# Designing a minibinder for NEURL4

The surface to be covered on human Neuralized-like protein 4 (NEURL4) is a patch of strands and loops, where positively charged side chains lie among polar and hydrophobic ones. The binder is a helical miniprotein of 96 residues.

Target sequence: TLEFLENHGKNILLSNGNRTATRVASYNQGIVVINQPLVPQLLVQVRIDFLNRQWTSSLVLGVITCAPERLNFPASACALKRAAWLLRGRGVFHNGLKICEKFGPNLDTCPEGTILGLRLDSSGGLHLHVNGVDQGVAVPDVPQPCHALVDLYGQCEQVTIVNP

Starting binder sequence: DELERKIEEIIYRAFLLVDKGELEEALELIVEAIRLAVENKDKDLLVWAIYIIANIAQELGDPELLEKVLELAEEAYELTKDPEIKKLIEYLEKDL

Structure prediction before any mutation:
Amino acid sequence: TLEFLENHGKNILLSNGNRTATRVASYNQGIVVINQPLVPQLLVQVRIDFLNRQWTSSLVLGVITCAPERLNFPASACALKRAAWLLRGRGVFHNGLKICEKFGPNLDTCPEGTILGLRLDSSGGLHLHVNGVDQGVAVPDVPQPCHALVDLYGQCEQVTIVNP
Amino acid sequence: DELERKIEEIIYRAFLLVDKGELEEALELIVEAIRLAVENKDKDLLVWAIYIIANIAQELGDPELLEKVLELAEEAYELTKDPEIKKLIEYLEKDL
Repeated sequence: TLEFLENHGKNILLSNGNRTATRVASYNQGIVVINQPLVPQLLVQVRIDFLNRQWTSSLVLGVITCAPERLNFPASACALKRAAWLLRGRGVFHNGLKICEKFGPNLDTCPEGTILGLRLDSSGGLHLHVNGVDQGVAVPDVPQPCHALVDLYGQCEQVTIVNP
Repeated sequence: DELERKIEEIIYRAFLLVDKGELEEALELIVEAIRLAVENKDKDLLVWAIYIIANIAQELGDPELLEKVLELAEEAYELTKDPEIKKLIEYLEKDL
């Protein structure tokens, strides 16, 4: 039932019942959004399927709180200036501003096969999971409703939604 | 490839300067990045850079700059015929 929305970055091809997103060109234009908002009981997980190590940066993971169906996406998630909380590298960003220098593992070094998860806790805290292990609260109070977002940036060329 | 990475780094530096409120310095960088992206025919980097310069224009409160950003986006559309640039133009017009 979890799928990537049809509204996505220009370089994305959806497949596997819209559960797999592939960036088929360039290094950017790879934003995808999960079709259902996060709720406390929902763990949204994606597996990194393919990486191209010629790039130094990799995928961005996070949430948006605006309605995603008609959103005009920029070339990369880091250019989102409203309603976005993003994990990139080891940092946490809100609307283009770094708000935490170091949280969790470095996303730029995650290998193929890594399963990355997002969920909200009962207090509205956004948790990152890595291979089933809760890394703690990245953002303490995310407004709801919000949708999980993945930017297949740089190294990251394919991800697949996986069930918990 | 190496030039594309250089352009991306310039855009990211401008993005960070916007976050710090160093808008005039960010503008200088992003104008250079736009020039390079056009020369390299890199429409994806051009779109990103145009979003950043639009944000700078809004923060500066400079309607003349915002109109120039729209002109740049229209010229980029004529050059590329990329429908994403057309959507960007529509977005910018809503902010006027």

On the target, the strands supply Trp85, His94, Leu97, Lys98 and Ile99, and the loops supply Lys81, Arg82, Ala83, Asn95 and Gly96. All structures here are predicted, and each outcome reflects a computed score for the interface, with no laboratory measurement. Each design is built on and compared with the best so far, called the baseline.

## Asp1Tyr + Glu8Val + Phe15Trp + Tyr91Thr

What happens when the binder trades acids for tyrosine at its N-terminus and valine in helix 1, enlarges a helix 1 ring and loses one from helix 5? The score is as poor as before. Neither this design nor the starting binder can be placed reliably on the target, so there are no contacts to compare. The start remains the baseline.

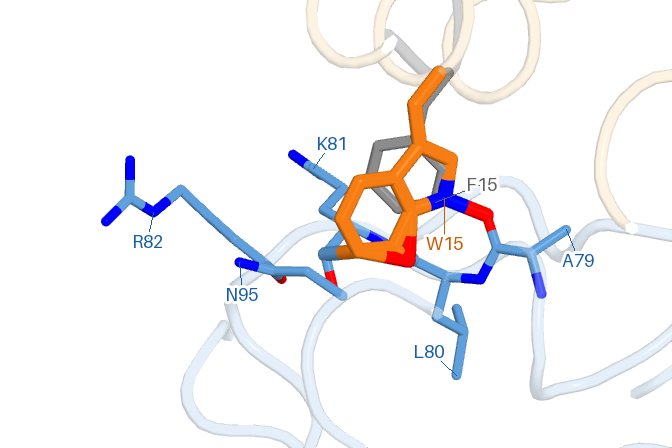
Binder Phe15Trp is shown with the old side chain in gray, the new one in orange, and target Ala79, Leu80, Lys81, Arg82 and Asn95 in blue. Here and below, any dashes link polar atoms that lie close in one sampled model; the description keeps to bonds found in a majority of the models.

## Leu16Glu + Val18Glu

Does replacing two hydrophobic residues in helix 1 with glutamate make a difference? The predicted effect is neutral, and the binder's position stays uncertain. Acids might seem a natural match for a basic patch, but these two are evidently not enough, and the design is set aside.

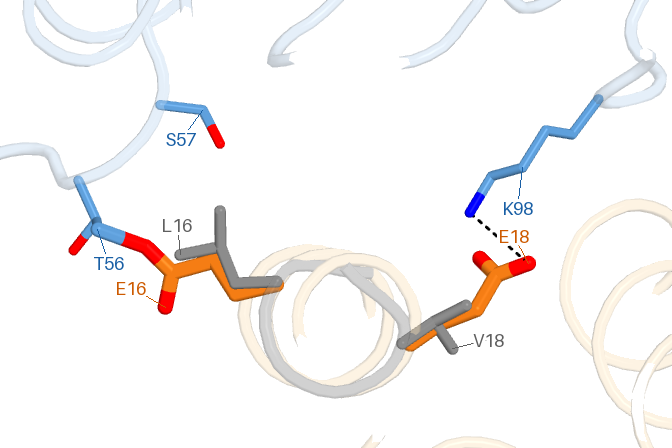
Binder Leu16Glu + Val18Glu is shown with target Thr56, Ser57 and Lys98.

## Asp1Trp + Asp19Ile + Asp42Val + Lys87Tyr

What if four charged residues, two in loops and one each in helices 1 and 5, become hydrophobic or aromatic? By the score, the result is just as weak as the start. The added nonpolar surface yields no dependable placement, and the baseline stays.

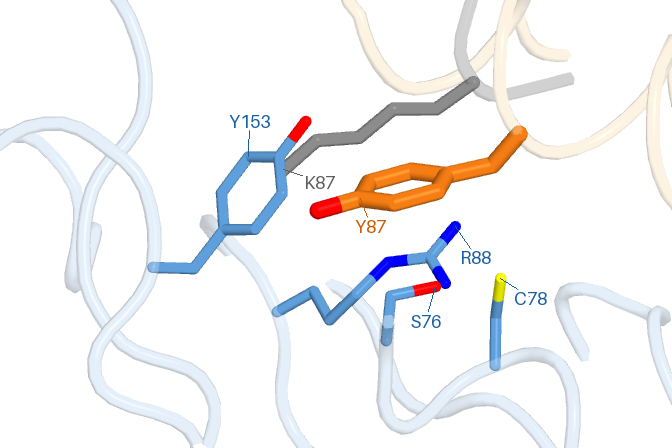
Binder Lys87Tyr is shown with target Ser76, Cys78, Arg88 and Tyr153.

## Leu16Glu + Asp19Glu + Trp48Leu + Lys87Trp

How does the binder fare with two new glutamates in helix 1, a smaller side chain in helix 3 and a tryptophan in helix 5? The modelled interface improves, and the binder now has a credible position. Its Glu19 forms a salt bridge with target Arg88, Leu48 rests against target Lys81, and Trp87 lies on target His94. Binder Glu16 makes no consistent contact.

These pairings make chemical sense: lysine has a hydrocarbon stem that leucine can cover, and histidine offers a flat face to tryptophan. No single substitution can take the credit, and all four enter the baseline.

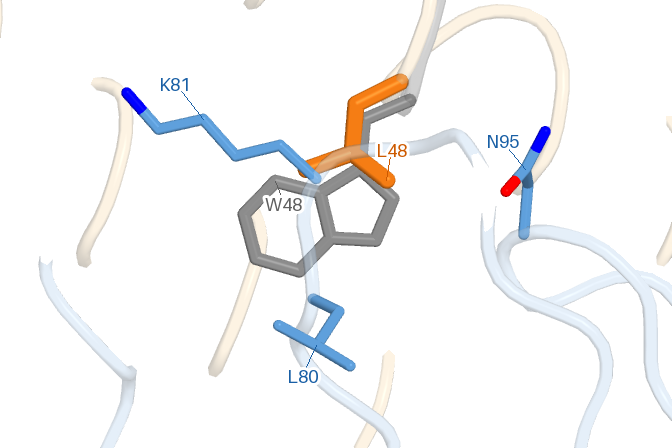
Binder Trp48Leu is shown with target Leu80, Lys81 and Asn95.

## Glu84Asp

Does it matter if this helix 5 acid is one carbon shorter? The substitution is expected to reduce affinity. Binder Glu84 hydrogen-bonds to target His94 and Asn95, whereas with aspartate the whole placement becomes uncertain. Since the charge is unchanged, the likely explanation is that the carboxylate needs glutamate's reach. Glu84 stays.

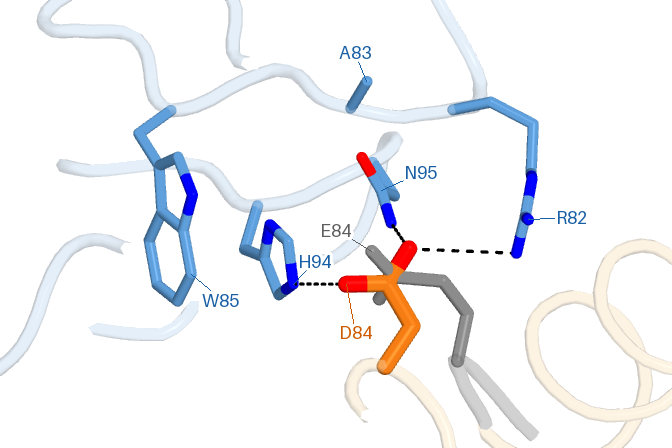
Binder Glu84Asp is shown with target Arg82, Ala83, Trp85, His94 and Asn95.

## Phe15Trp

What does a larger ring in helix 1 do on its own? The score is about level. Binder Phe15 touches target Cys78, while tryptophan meets target Ala79 and Lys81. Binder Tyr12 gains packing and a hydrogen bond with that lysine, and Glu84 gains a salt bridge to target Arg82, but Asn55 no longer leans on target Leu97. More contacts need not mean a better prediction, and Phe15 is retained.

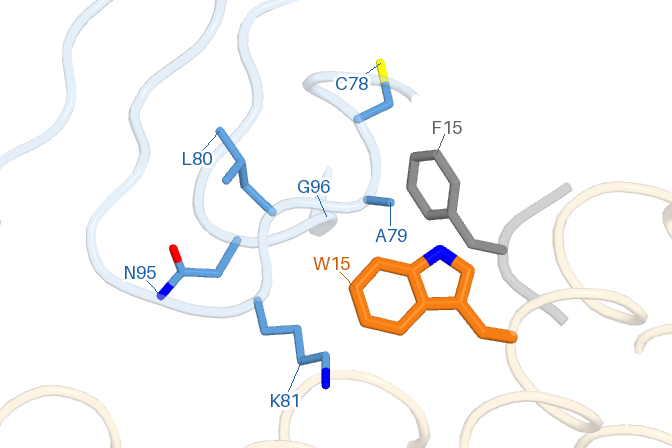
Binder Phe15Trp is shown with target Cys78, Ala79, Leu80 and Lys81.

## Lys20Glu

What follows from reversing a charge in helix 1? The predicted effect is negative. Binder Lys20 has no stable partner on the target, yet with glutamate there the binder loses its well-defined position. The contacts do not explain this, and the substitution is dropped.

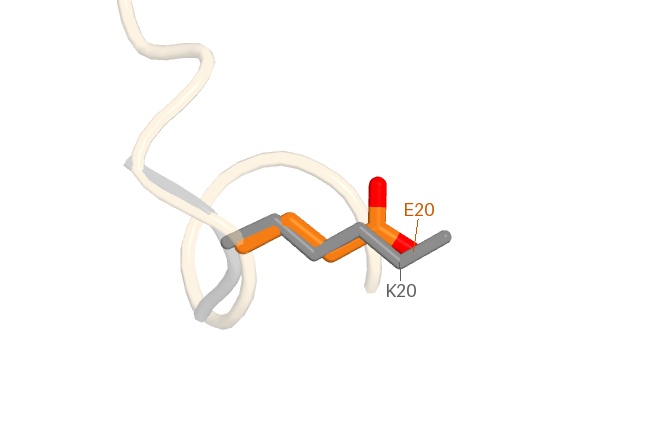
Binder Lys20Glu is shown with no target residue near enough to draw.

## Glu19Asp

How does shortening the neighbouring helix 1 acid turn out? Expected affinity is essentially unchanged. Either acid reaches target Arg88, which suggests that length matters less here than at binder position 84. Binder Tyr12, Phe15 and Val47 pick up contacts with target Ala75, Ala79 and Arg82 respectively, while Tyr51 loses its packing with target His94 and Asn55 with target Leu97. The baseline keeps Glu19.

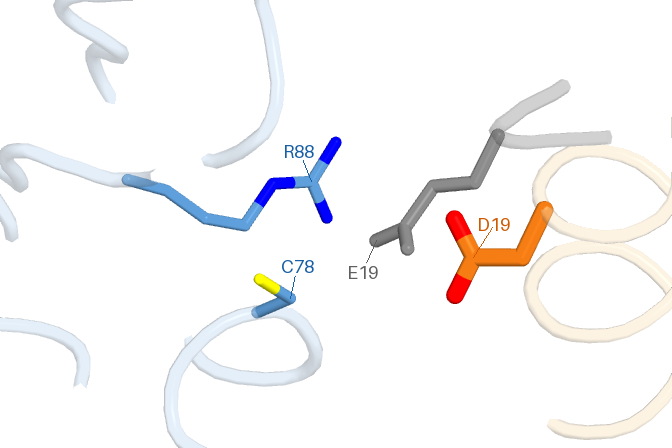
Binder Glu19Asp is shown with target Cys78 and Arg88.

## Leu48Trp + Asn55Met

What if helix 3 regains its tryptophan and exchanges an asparagine for methionine? This design is far superior by the score. Binder Trp48 covers target Lys81 as leucine did, presumably with a broader face. Met55 gives up asparagine's hydrogen bond to the backbone of target Gly96 and nestles against both Gly96 and Leu97.

Elsewhere, binder Phe15 reaches target Ala79, Glu84 hydrogen-bonds to the backbone of target Ala83, and Trp87 extends onto target Ile99. The gain may therefore involve better seating across several helices. This comparison does not separate the two substitutions, and both join the baseline.

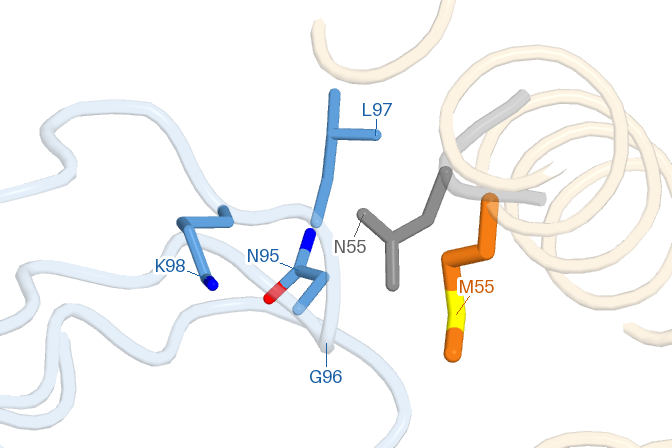
Binder Asn55Met is shown with target Asn95, Gly96, Leu97 and Lys98.

## Glu19Asp + Trp48Tyr + Met55Asn

What comes of combining the shorter helix 1 acid with tyrosine and asparagine in helix 3? The modelled interface holds roughly steady. Binder Asp19 makes a salt bridge with target Arg88, which Glu19 now only grazes, and Tyr48 still covers target Lys81. Asn55 keeps target Leu97, exchanging contact with Gly96 for a hydrogen bond to the Lys98 backbone. Binder Ile52 takes over target Gly96, Tyr51 gains target Leu97, Phe15 shifts from target Ala79 to Cys78, and Trp87 leaves target Ile99.

This sequence differs from the earlier Glu19Asp design only by tyrosine in place of leucine at position 48, yet it matches a much better baseline. That points to the value of an aromatic ring there. The baseline is unchanged.

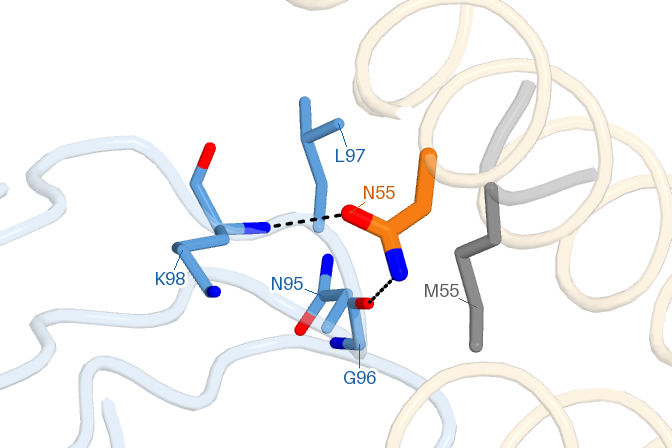
Binder Met55Asn is shown with target Asn95, Gly96, Leu97 and Lys98.

## Ala54Trp + Gln58Phe

How do two more aromatic rings in helix 3 affect the design? The modelled interface deteriorates sharply, and no trustworthy placement remains. In the baseline, binder Ala54 just brushes target Leu97, and Gln58 hydrogen-bonds to the backbone of target Lys98. Tryptophan may crowd the strand, and phenylalanine's side chain cannot make that bond. Either could be responsible, and neither is kept.

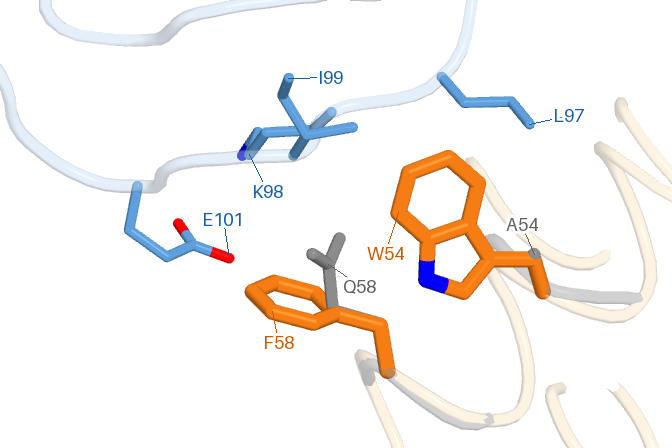
Binder Ala54Trp + Gln58Phe is shown with target Leu97, Lys98, Ile99 and Glu101.

## Val18Met + Lys20Tyr

What about a longer hydrophobic residue and a tyrosine in helix 1? The predicted effect is positive. Neither position holds a lasting target contact before or after, so direct interactions offer no explanation. An effect on the binder's own helix packing is possible but unproven. Both substitutions pass into the baseline.

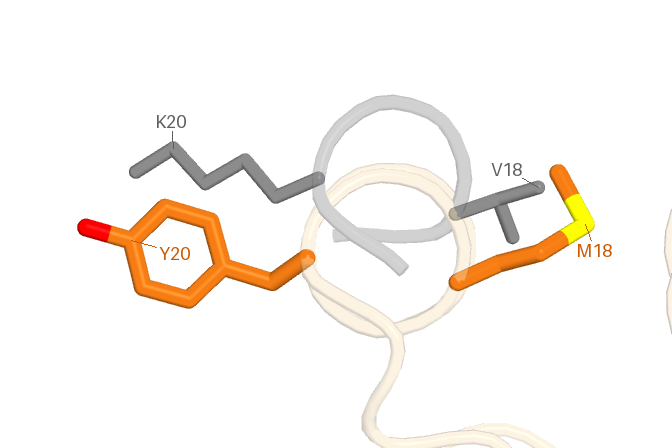
Binder Val18Met + Lys20Tyr is shown with no target residue within drawing distance.

## Glu19Asp + Asp44Glu

What happens when an acid shortens in helix 1 and another lengthens in helix 3? The design is inferior by the score. Neither position consistently touches the target in either version, but binder Glu8 loses its salt bridge to target Lys81, and Tyr51 comes away from target His94. Glu19Asp was neutral earlier, which casts some suspicion on Asp44Glu, although the baseline has since changed. Both are discarded.

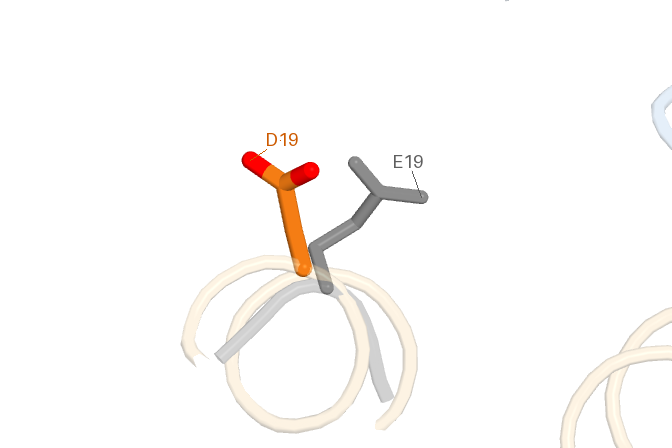
Binder Glu19Asp is shown with no target residue close enough to appear.

## Lys43Glu + Met55Asn + Lys94Gln

What results from replacing a lysine in each of helices 3 and 5 while restoring Asn55? The combination is expected to reduce affinity greatly. Neither lysine had a regular target partner; binder Glu43 only skims target Arg82, and Gln94 finds none. Asn55 keeps target Leu97 and replaces methionine's packing on target Gly96 with a backbone hydrogen bond.

Binder Glu8 and Tyr12 gain packing with target Lys81 and Ala79, and Glu19 pairs with target Arg88. However, binder Gln58, Glu84 and Trp87 lose packing with target Leu97, Arg82 and Ile99 respectively, which may matter more. Asn55 was tolerated in another combination, so it cannot be blamed alone. The baseline stands.

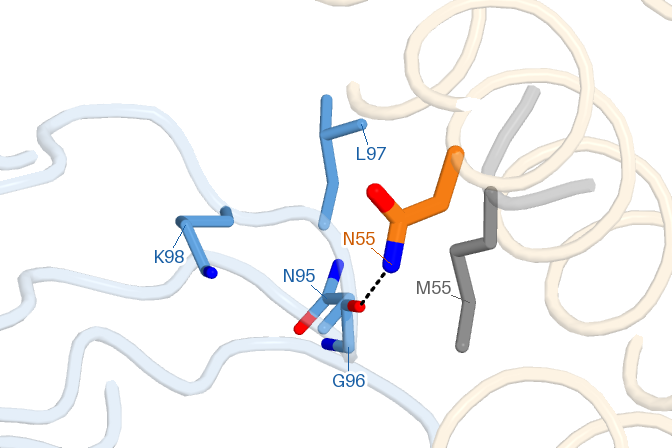
Binder Met55Asn is shown beside target Asn95, Gly96, Leu97 and Lys98.

## The resulting binder

The best design is the one produced by Val18Met + Lys20Tyr. Relative to the start it carries Leu16Glu + Val18Met + Asp19Glu + Lys20Tyr + Asn55Met + Lys87Trp. It is far superior by the score, with a confidently predicted interface.

Final binder sequence: DELERKIEEIIYRAFELMEYGELEEALELIVEAIRLAVENKDKDLLVWAIYIIAMIAQELGDPELLEKVLELAEEAYELTKDPEIKWLIEYLEKDL

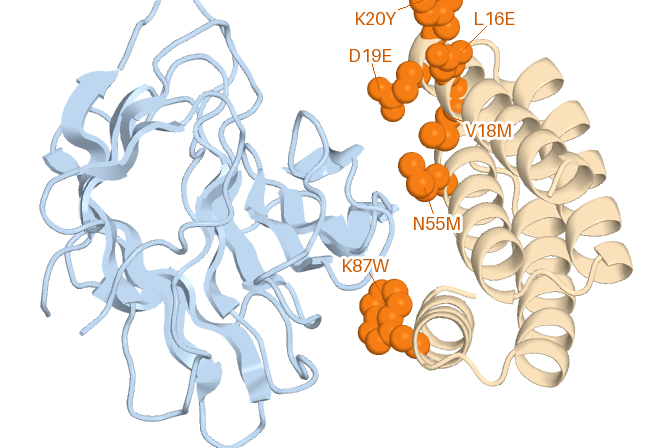
The whole complex is shown with the target in pale blue, the binder in pale orange, and side chains that differ from the start as orange spheres.

## What NEURL4 wants from a binder

The predictions favor an interface carried mainly by helices 3 and 5. In helix 3, they favor tryptophan or tyrosine at position 48 against target Lys81. Binder Tyr51 covers target His94 and Asn95, and Met55 covers target Gly96 and Leu97, though asparagine can serve in some settings. Gln58 supplies a polar side chain for the backbone of target Lys98.

In helix 5, they favor a full-length glutamate at position 84, reaching target His94, Asn95 and the Ala83 backbone. Aromatic residues cover the strands: binder Trp87 lies on target Trp85, His94 and Ile99, while Tyr91 lies on target Leu97 and Ile99 and hydrogen-bonds to the Lys98 backbone. Binder acids Glu8 and Asp82 pair with target Lys81 and Arg82.

The predictions disfavor shortening binder Glu84, placing bulky rings at positions 54 and 58 together, and assuming that a basic patch welcomes acids anywhere. Lys20Glu lowers the score alone, as do the combinations containing Lys43Glu or Asp44Glu, so even positions with little target contact deserve care.